# Mutating a nanobody against a DUF2867 domain-containing protein

Target, a DUF2867 domain-containing protein from Acetobacteraceae: MPHADFRERHRILIHAPPSVIMAEVEKFRIRDDPVARRALWLRELPGRLLHKARRKTFDLDDFTCLEKPDPLTLAYGLVGAFWEADYGLAACDSPAAFTNNRDRGVCKLLLTFTVTPVSDETSYLTTETLVSCPSPEARRRFAPYWYLIRPVSGLLRRRLLRIIRTRATA

Starting nanobody, numbered sequentially along its chain: QLQLVESGGGLVQAGGSMRLSCAASGFIYVYEMGWHRQAPGKQRELVAKIYLILPYYDDSVKGRFTISRDNTKNTVYLQMNSLKVEDTAVYYCAAEARLPYGDEYYWGQGTQVTVSS

Structure prediction before any mutation:
Amino acid sequence: MPHADFRERHRILIHAPPSVIMAEVEKFRIRDDPVARRALWLRELPGRLLHKARRKTFDLDDFTCLEKPDPLTLAYGLVGAFWEADYGLAACDSPAAFTNNRDRGVCKLLLTFTVTPVSDETSYLTTETLVSCPSPEARRRFAPYWYLIRPVSGLLRRRLLRIIRTRATA
Amino acid sequence: QLQLVESGGGLVQAGGSMRLSCAASGFIYVYEMGWHRQAPGKQRELVAKIYLILPYYDDSVKGRFTISRDNTKNTVYLQMNSLKVEDTAVYYCAAEARLPYGDEYYWGQGTQVTVSS
């Protein structure tokens, strides 16, 4: 059976202890990458031209930080109609609000970072995005957007991992 | 290595309810757990899975089954309500763990669920 999820996964090998890697993951913001900043600025341009009120460029601060399932995993939650010019973000101020949202017109996004130790001084860092759409209607609206942004999203995810690697090994 | 211990199952009348549970031991990096089922003469199919706190359900069980993860670690539950005869199957717990050289998928031994009319 084909899954209804939209899924993106990237990983990188980092020669650093797991705790150092997790510290850099927790500090990272999308705005730390100039390429990501430009890409988001362009994505948000139609919203600014239509006078929709997003006062700052989208970043990880717009996510809900979810309860950590373990010390080497960080999870962010987001709820919205992401295909909209302003991302259609729903209010989501807690892990419970993320879990309990039943709006069928929006999708839920889970962004994770997982550190998997190989040794005391070497680990893999994996980032994964999963999107769950509660209705076929929401899925049909999200799917074209997902596939349109995939090449840029993939590039930005690989850059994110490289920035974290550089910081963890500095 | 990861070990999955299933509990629950048995015989229930149509329209009834049943709760399955599965505890994962020996691995703290389990990020996805779920349930599959296999009816006699059919292939094993996904019923529900949960990635951290994000659930997914097969269309045949949406609204009737609820998957949840206890705030205690590495235990997943499947609450099955409004059971139908066609839900009769062996239910297998599954878990996906992230390992350094790739992800590995682990299976429980299965528990029989029988729904009588």

Every structure and every effect on binding described here is predicted by computation rather than measured.

## I53→Y

Problem: What happens when the binder's I53, in the CDR2 loop, becomes a larger, aromatic tyrosine?

Solution: The mutation is predicted to boost binding. I53 rests against target L66 and F98. Y53 keeps both, reaches target E67 and P95, and hydrogen-bonds to the E67 backbone, while its own backbone bonds to target T99. The ring probably fills this largely nonpolar patch more fully. This variant becomes the parent sequence.

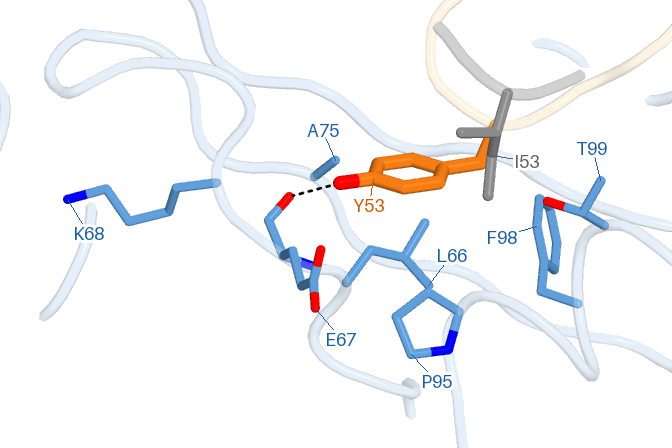
I53→Y, with the old side chain gray, the new one orange, and target residues including L66, E67, P95, F98 and T99 blue. In every panel, a dashed line is a polar contact in that particular model; the text goes by what most predictions agree on, which may be fewer bonds.

## L52→I and Y56→F

Problem: How do two conservative CDR2 mutations, L52→I and Y56→F, fare together?

Solution: The pair scores above the parent sequence. L52 touches target P69, L110 and T112, whereas I52 keeps only P69. Without its hydroxyl, the ring at binder position 56 trades target H3 for A4 and S132. Binder Y31 gains hydrogen bonds to target T112 and E128, as binder Y51 loses its bond to E128. Neither mutation can be credited alone, and both are carried forward.

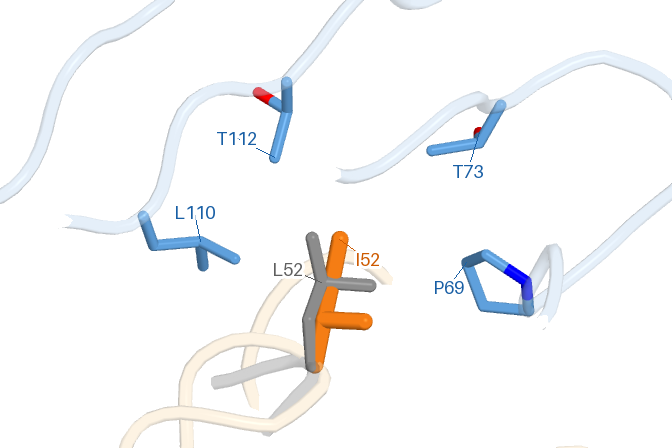
L52→I beside target P69, T73, L110 and T112.

## Y57→L

Problem: What does replacing a CDR2 ring with a branched chain, Y57→L, do?

Solution: The predicted effect is negative, so Y57 stays. Neither residue holds a lasting contact with the target. Binder Y31 loses its bonds to target T112 and E128, while binder Y51 regains E128. The effect seems indirect, and the contacts do not settle its cause.

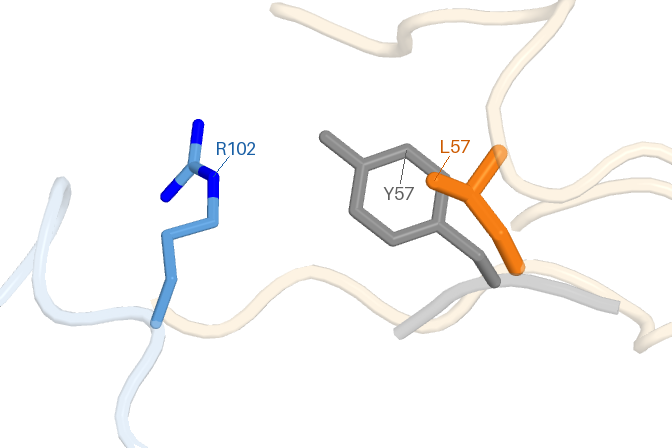
Y57→L with target R102.

## R98→F

Problem: The binder's R98 carries a positive charge in CDR3. How does the neutral aromatic of R98→F compare?

Solution: It is predicted to diminish binding. Although close to the like charges of target R7 and R9, R98 forms a salt bridge with target E128 and a hydrogen bond to T114. Phenylalanine can make neither. It lies against target R11, T116 and Y124 instead, and the binder shifts position. The polar pairing probably helps set the binder's orientation, and R98 is kept.

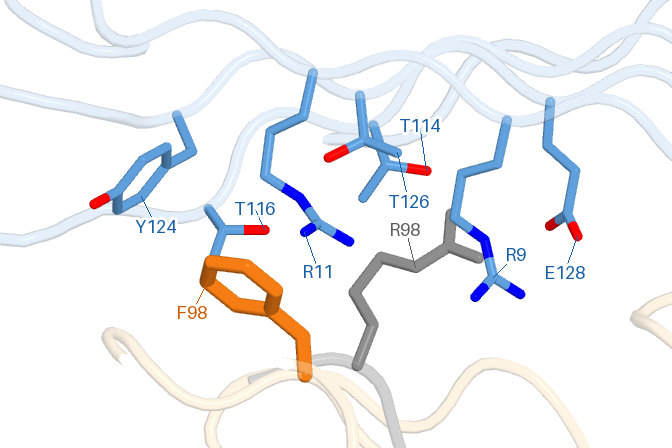
R98→F among target R9, R11, T114, T116, Y124, T126 and E128.

## L99→G

Problem: What follows from removing a CDR3 side chain with L99→G?

Solution: The variant scores below the parent sequence and is dropped. L99 only grazes target T116, and G99 is similarly marginal near target R11 and T116. Binder Y31 exchanges its bonds to target T112 and E128 for one to R9. Little direct packing is lost, so glycine may act by loosening the loop.

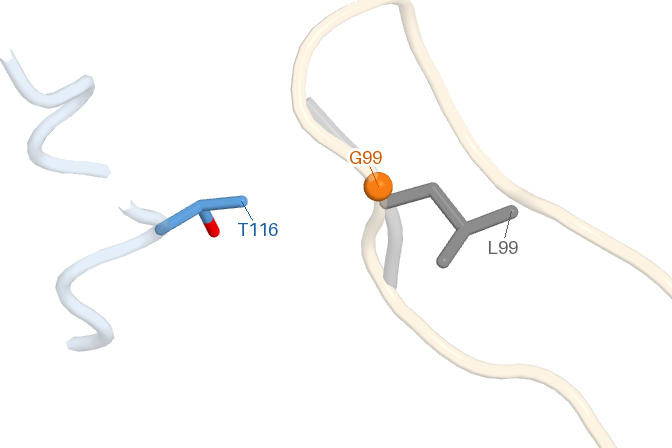
L99→G near target T116.

## Y31→H and Y53→F

Problem: What is the result of changing two tyrosines, Y31→H in CDR1 and Y53→F in CDR2?

Solution: Predicted binding is about unchanged, and neither mutation is adopted. H31 gives up the tyrosine's contacts with target T112, E128 and L130, though binder Y51 picks up a bond to E128. F53 loses the hydrogen bond to the target's E67 backbone but keeps its packing and adds target A75 and P95. Gains and losses may cancel.

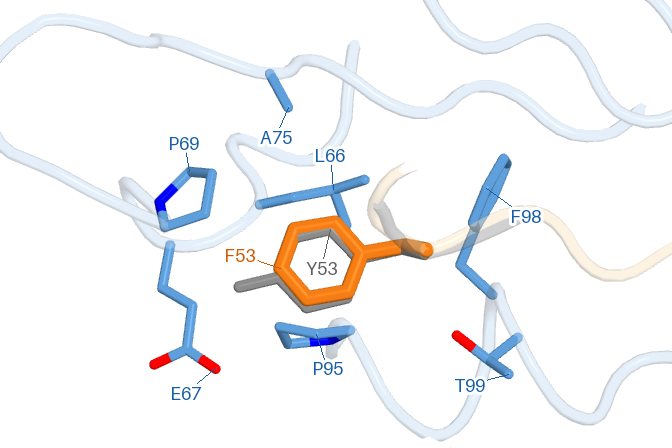
Y53→F among target L66, E67, A75, P95, F98 and T99.

## L54→N

Problem: How does a polar amide of similar size, L54→N, do in CDR2?

Solution: It is predicted to be very harmful, so L54 remains. Leucine nestles among target F98, K108, L110, L130 and S132, whereas the variant cannot be reliably placed on the target. An amide is probably costly to bury in such nonpolar surroundings.

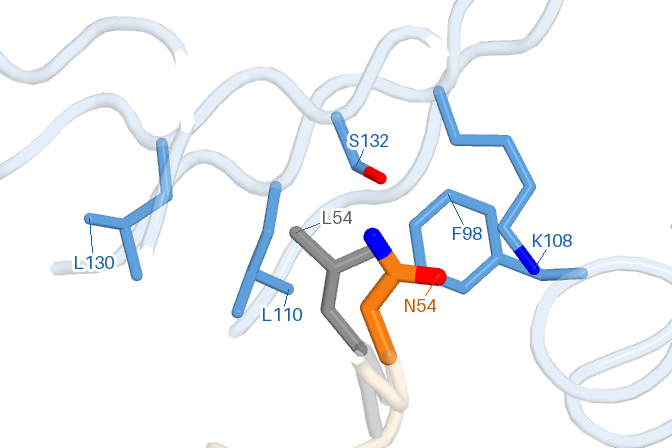
L54→N laid onto the parent sequence's pose, with target F98, K108, L110, L130 and S132.

## L54→E and F56→Q

Problem: What if CDR2 takes a negative charge and an amide, through L54→E and F56→Q?

Solution: The predicted effect is strongly negative, and both are discarded. No dependable binding arrangement emerges to replace the packing of L54 around target L110 and of F56 against target A4 and S132. Target K108 might seem a partner for glutamate, but lost hydrophobic packing probably dominates. The two mutations' shares cannot be separated.

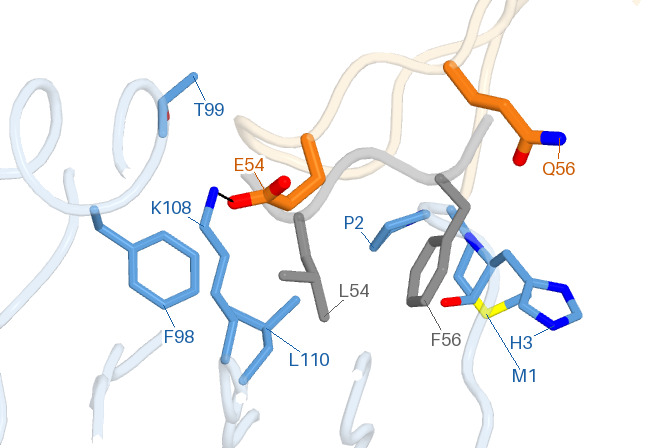
L54→E and F56→Q with target P2, H3, F98, T99, K108 and L110.

## P100→N

Problem: How does CDR3 respond when its proline gives way to asparagine, P100→N?

Solution: The mutation is predicted to diminish binding and is left out. P100 sits against target T116, with its backbone hydrogen-bonded to target R11. N100 merely brushes this area, and binder Y31 loses its hold on target T112 and E128. A looser fit may be responsible.

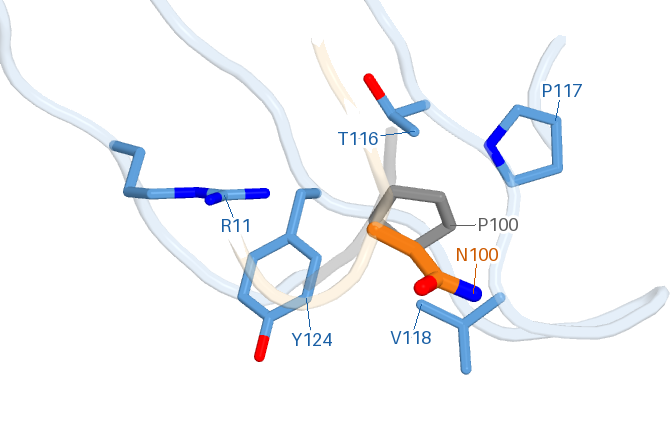
P100→N beside target R11, T116, P117, V118 and Y124.

## V30→P

Problem: What does introducing a proline into CDR1, V30→P, do?

Solution: It is predicted to be helpful, and P30 joins the parent sequence. Neither residue steadily touches the target. Elsewhere, binder Y29, I52 and Y53 gain packing with target P69, T112 and P95, respectively. Proline may favor a suitable loop shape. Binder Y31 loses its bonds to target T112 and E128 here too, so that loss alone need not be harmful.

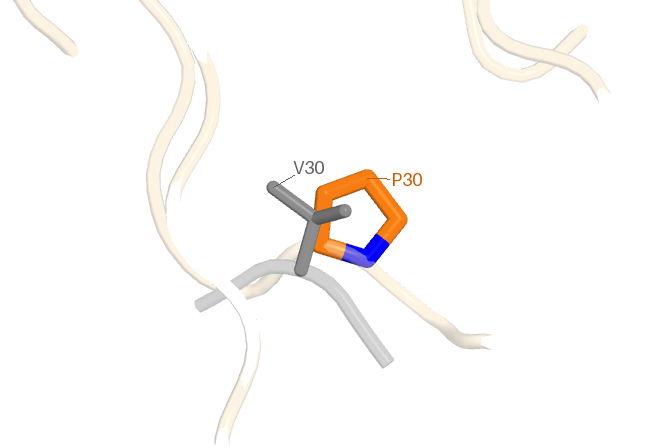
V30→P, with no target residue near enough to draw.

## I52→T

Problem: I52→T keeps a branched side chain in CDR2 but shortens it and adds a hydroxyl. What results?

Solution: This variant scores far below the parent sequence, so I52 is retained. Isoleucine leans on target T112, while threonine yields no trustworthy model of the complex. Since leucine also packs here, the position probably needs nonpolar bulk.

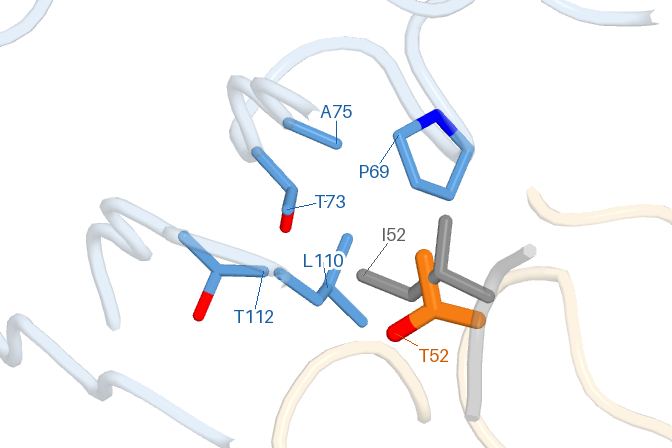
I52→T with target P69, T73, A75, L110 and T112.

## L54→M

Problem: How does a longer, flexible nonpolar chain, L54→M, fare in CDR2?

Solution: It is predicted to be harmless but brings no clear gain, so L54 stays. Methionine keeps the leucine's contacts with target F98, K108, L110, L130 and S132, and adds L109. The pocket apparently accepts more than one hydrophobic shape.

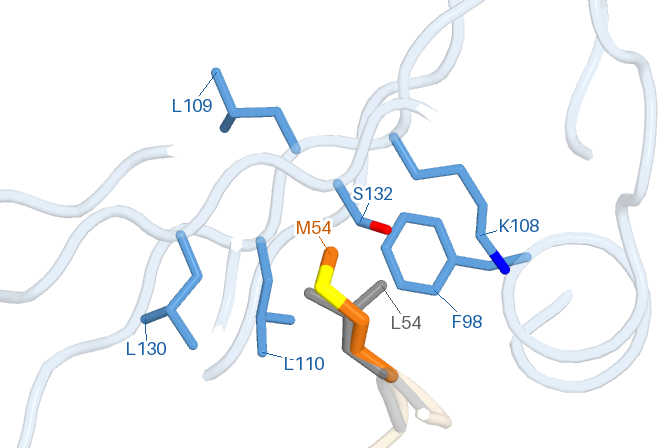
L54→M among target F98, K108, L109, L110, L130 and S132.

## P100→L

Problem: What about a larger hydrophobic residue in CDR3, P100→L?

Solution: The mutation is predicted to be harmful and is not kept. Leucine retains the proline's packing with target V118 and Y124 but loses T116 and the backbone bond to target R11. Nonpolar character alone seems insufficient here.

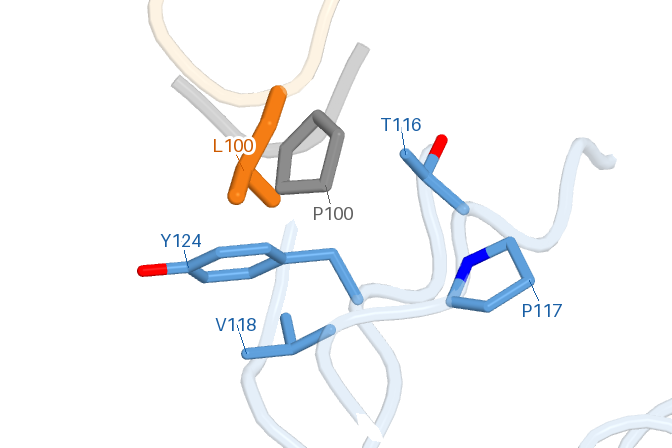
P100→L beside target T116, P117, V118 and Y124.

## L54→A

Problem: What happens when L54→A trims this CDR2 side chain to a methyl group?

Solution: Predicted binding diminishes sharply, and leucine remains. The variant has no reliable placement on the target. Alanine is presumably too short to span the pocket between target F98, L110 and L130, suggesting that size matters alongside hydrophobicity.

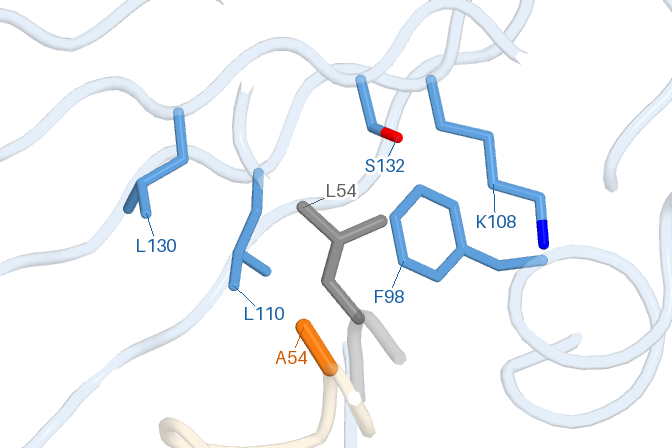
L54→A with target F98, K108, L110, L130 and S132.

## P100→Q

Problem: How does a longer amide in CDR3, P100→Q, compare with proline?

Solution: It scores about level with the parent sequence, which keeps P100. Of the proline's contacts with target R11, T116, V118 and Y124, glutamine retains only V118. The contacts do not explain why it is tolerated when asparagine and leucine are not.

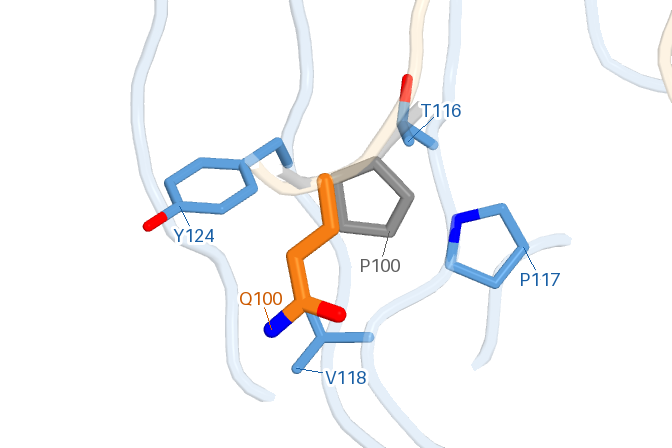
P100→Q beside target T116, P117, V118 and Y124.

## L99→Y

Problem: What does an aromatic side chain in CDR3, L99→Y, do?

Solution: The predicted effect is positive, and Y99 is adopted. Like leucine, it only skims target T116. Binder Y31 recovers its hydrogen bonds to target T112 and E128, while binder Y53 loses its bond to the target's E67 backbone. The benefit looks indirect, perhaps because a bulkier residue supports the loop.

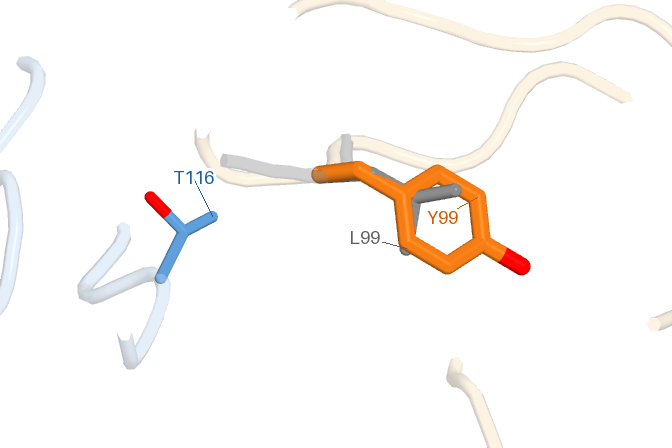
L99→Y near target T116.

## The design with V30→P, L52→I, I53→Y, Y56→F and L99→Y

The best design scores far above the starting nanobody, and its interface is predicted with confidence.

Final sequence: QLQLVESGGGLVQAGGSMRLSCAASGFIYPYEMGWHRQAPGKQRELVAKIYIYLPFYDDSVKGRFTISRDNTKNTVYLQMNSLKVEDTAVYYCAAEARYPYGDEYYWGQGTQVTVSS

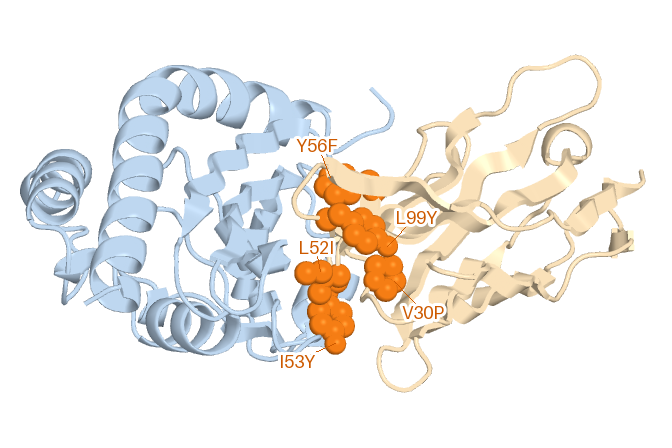
The whole final complex, with the target pale blue, the binder pale orange, and side chains that differ from the start as orange spheres.

## What this target wants from a binder

The predictions favor a hydrophobic CDR2. Binder position 54 needs a sizeable nonpolar chain, leucine or methionine, against target F98, L110 and L130. Position 53 suits an aromatic ring beside target L66 and F98, and position 52 suits isoleucine or leucine near target P69. Binder F56 extends this packing toward target A4 and S132, though its contribution is never isolated.

On the target's polar strands, the predictions favor binder R98 paired with target E128 and T114. Binder D103 bridges to target R9, while the hydrogen bonds of binder Y31 appear dispensable. Binder P30, Y57 and Y99 are preferred despite little direct contact, and position 100 accepts proline or glutamine.

The predictions argue against small or polar residues at binder position 54, threonine at 52, phenylalanine at 98, glycine at 99, leucine at 57, and asparagine or leucine at 100.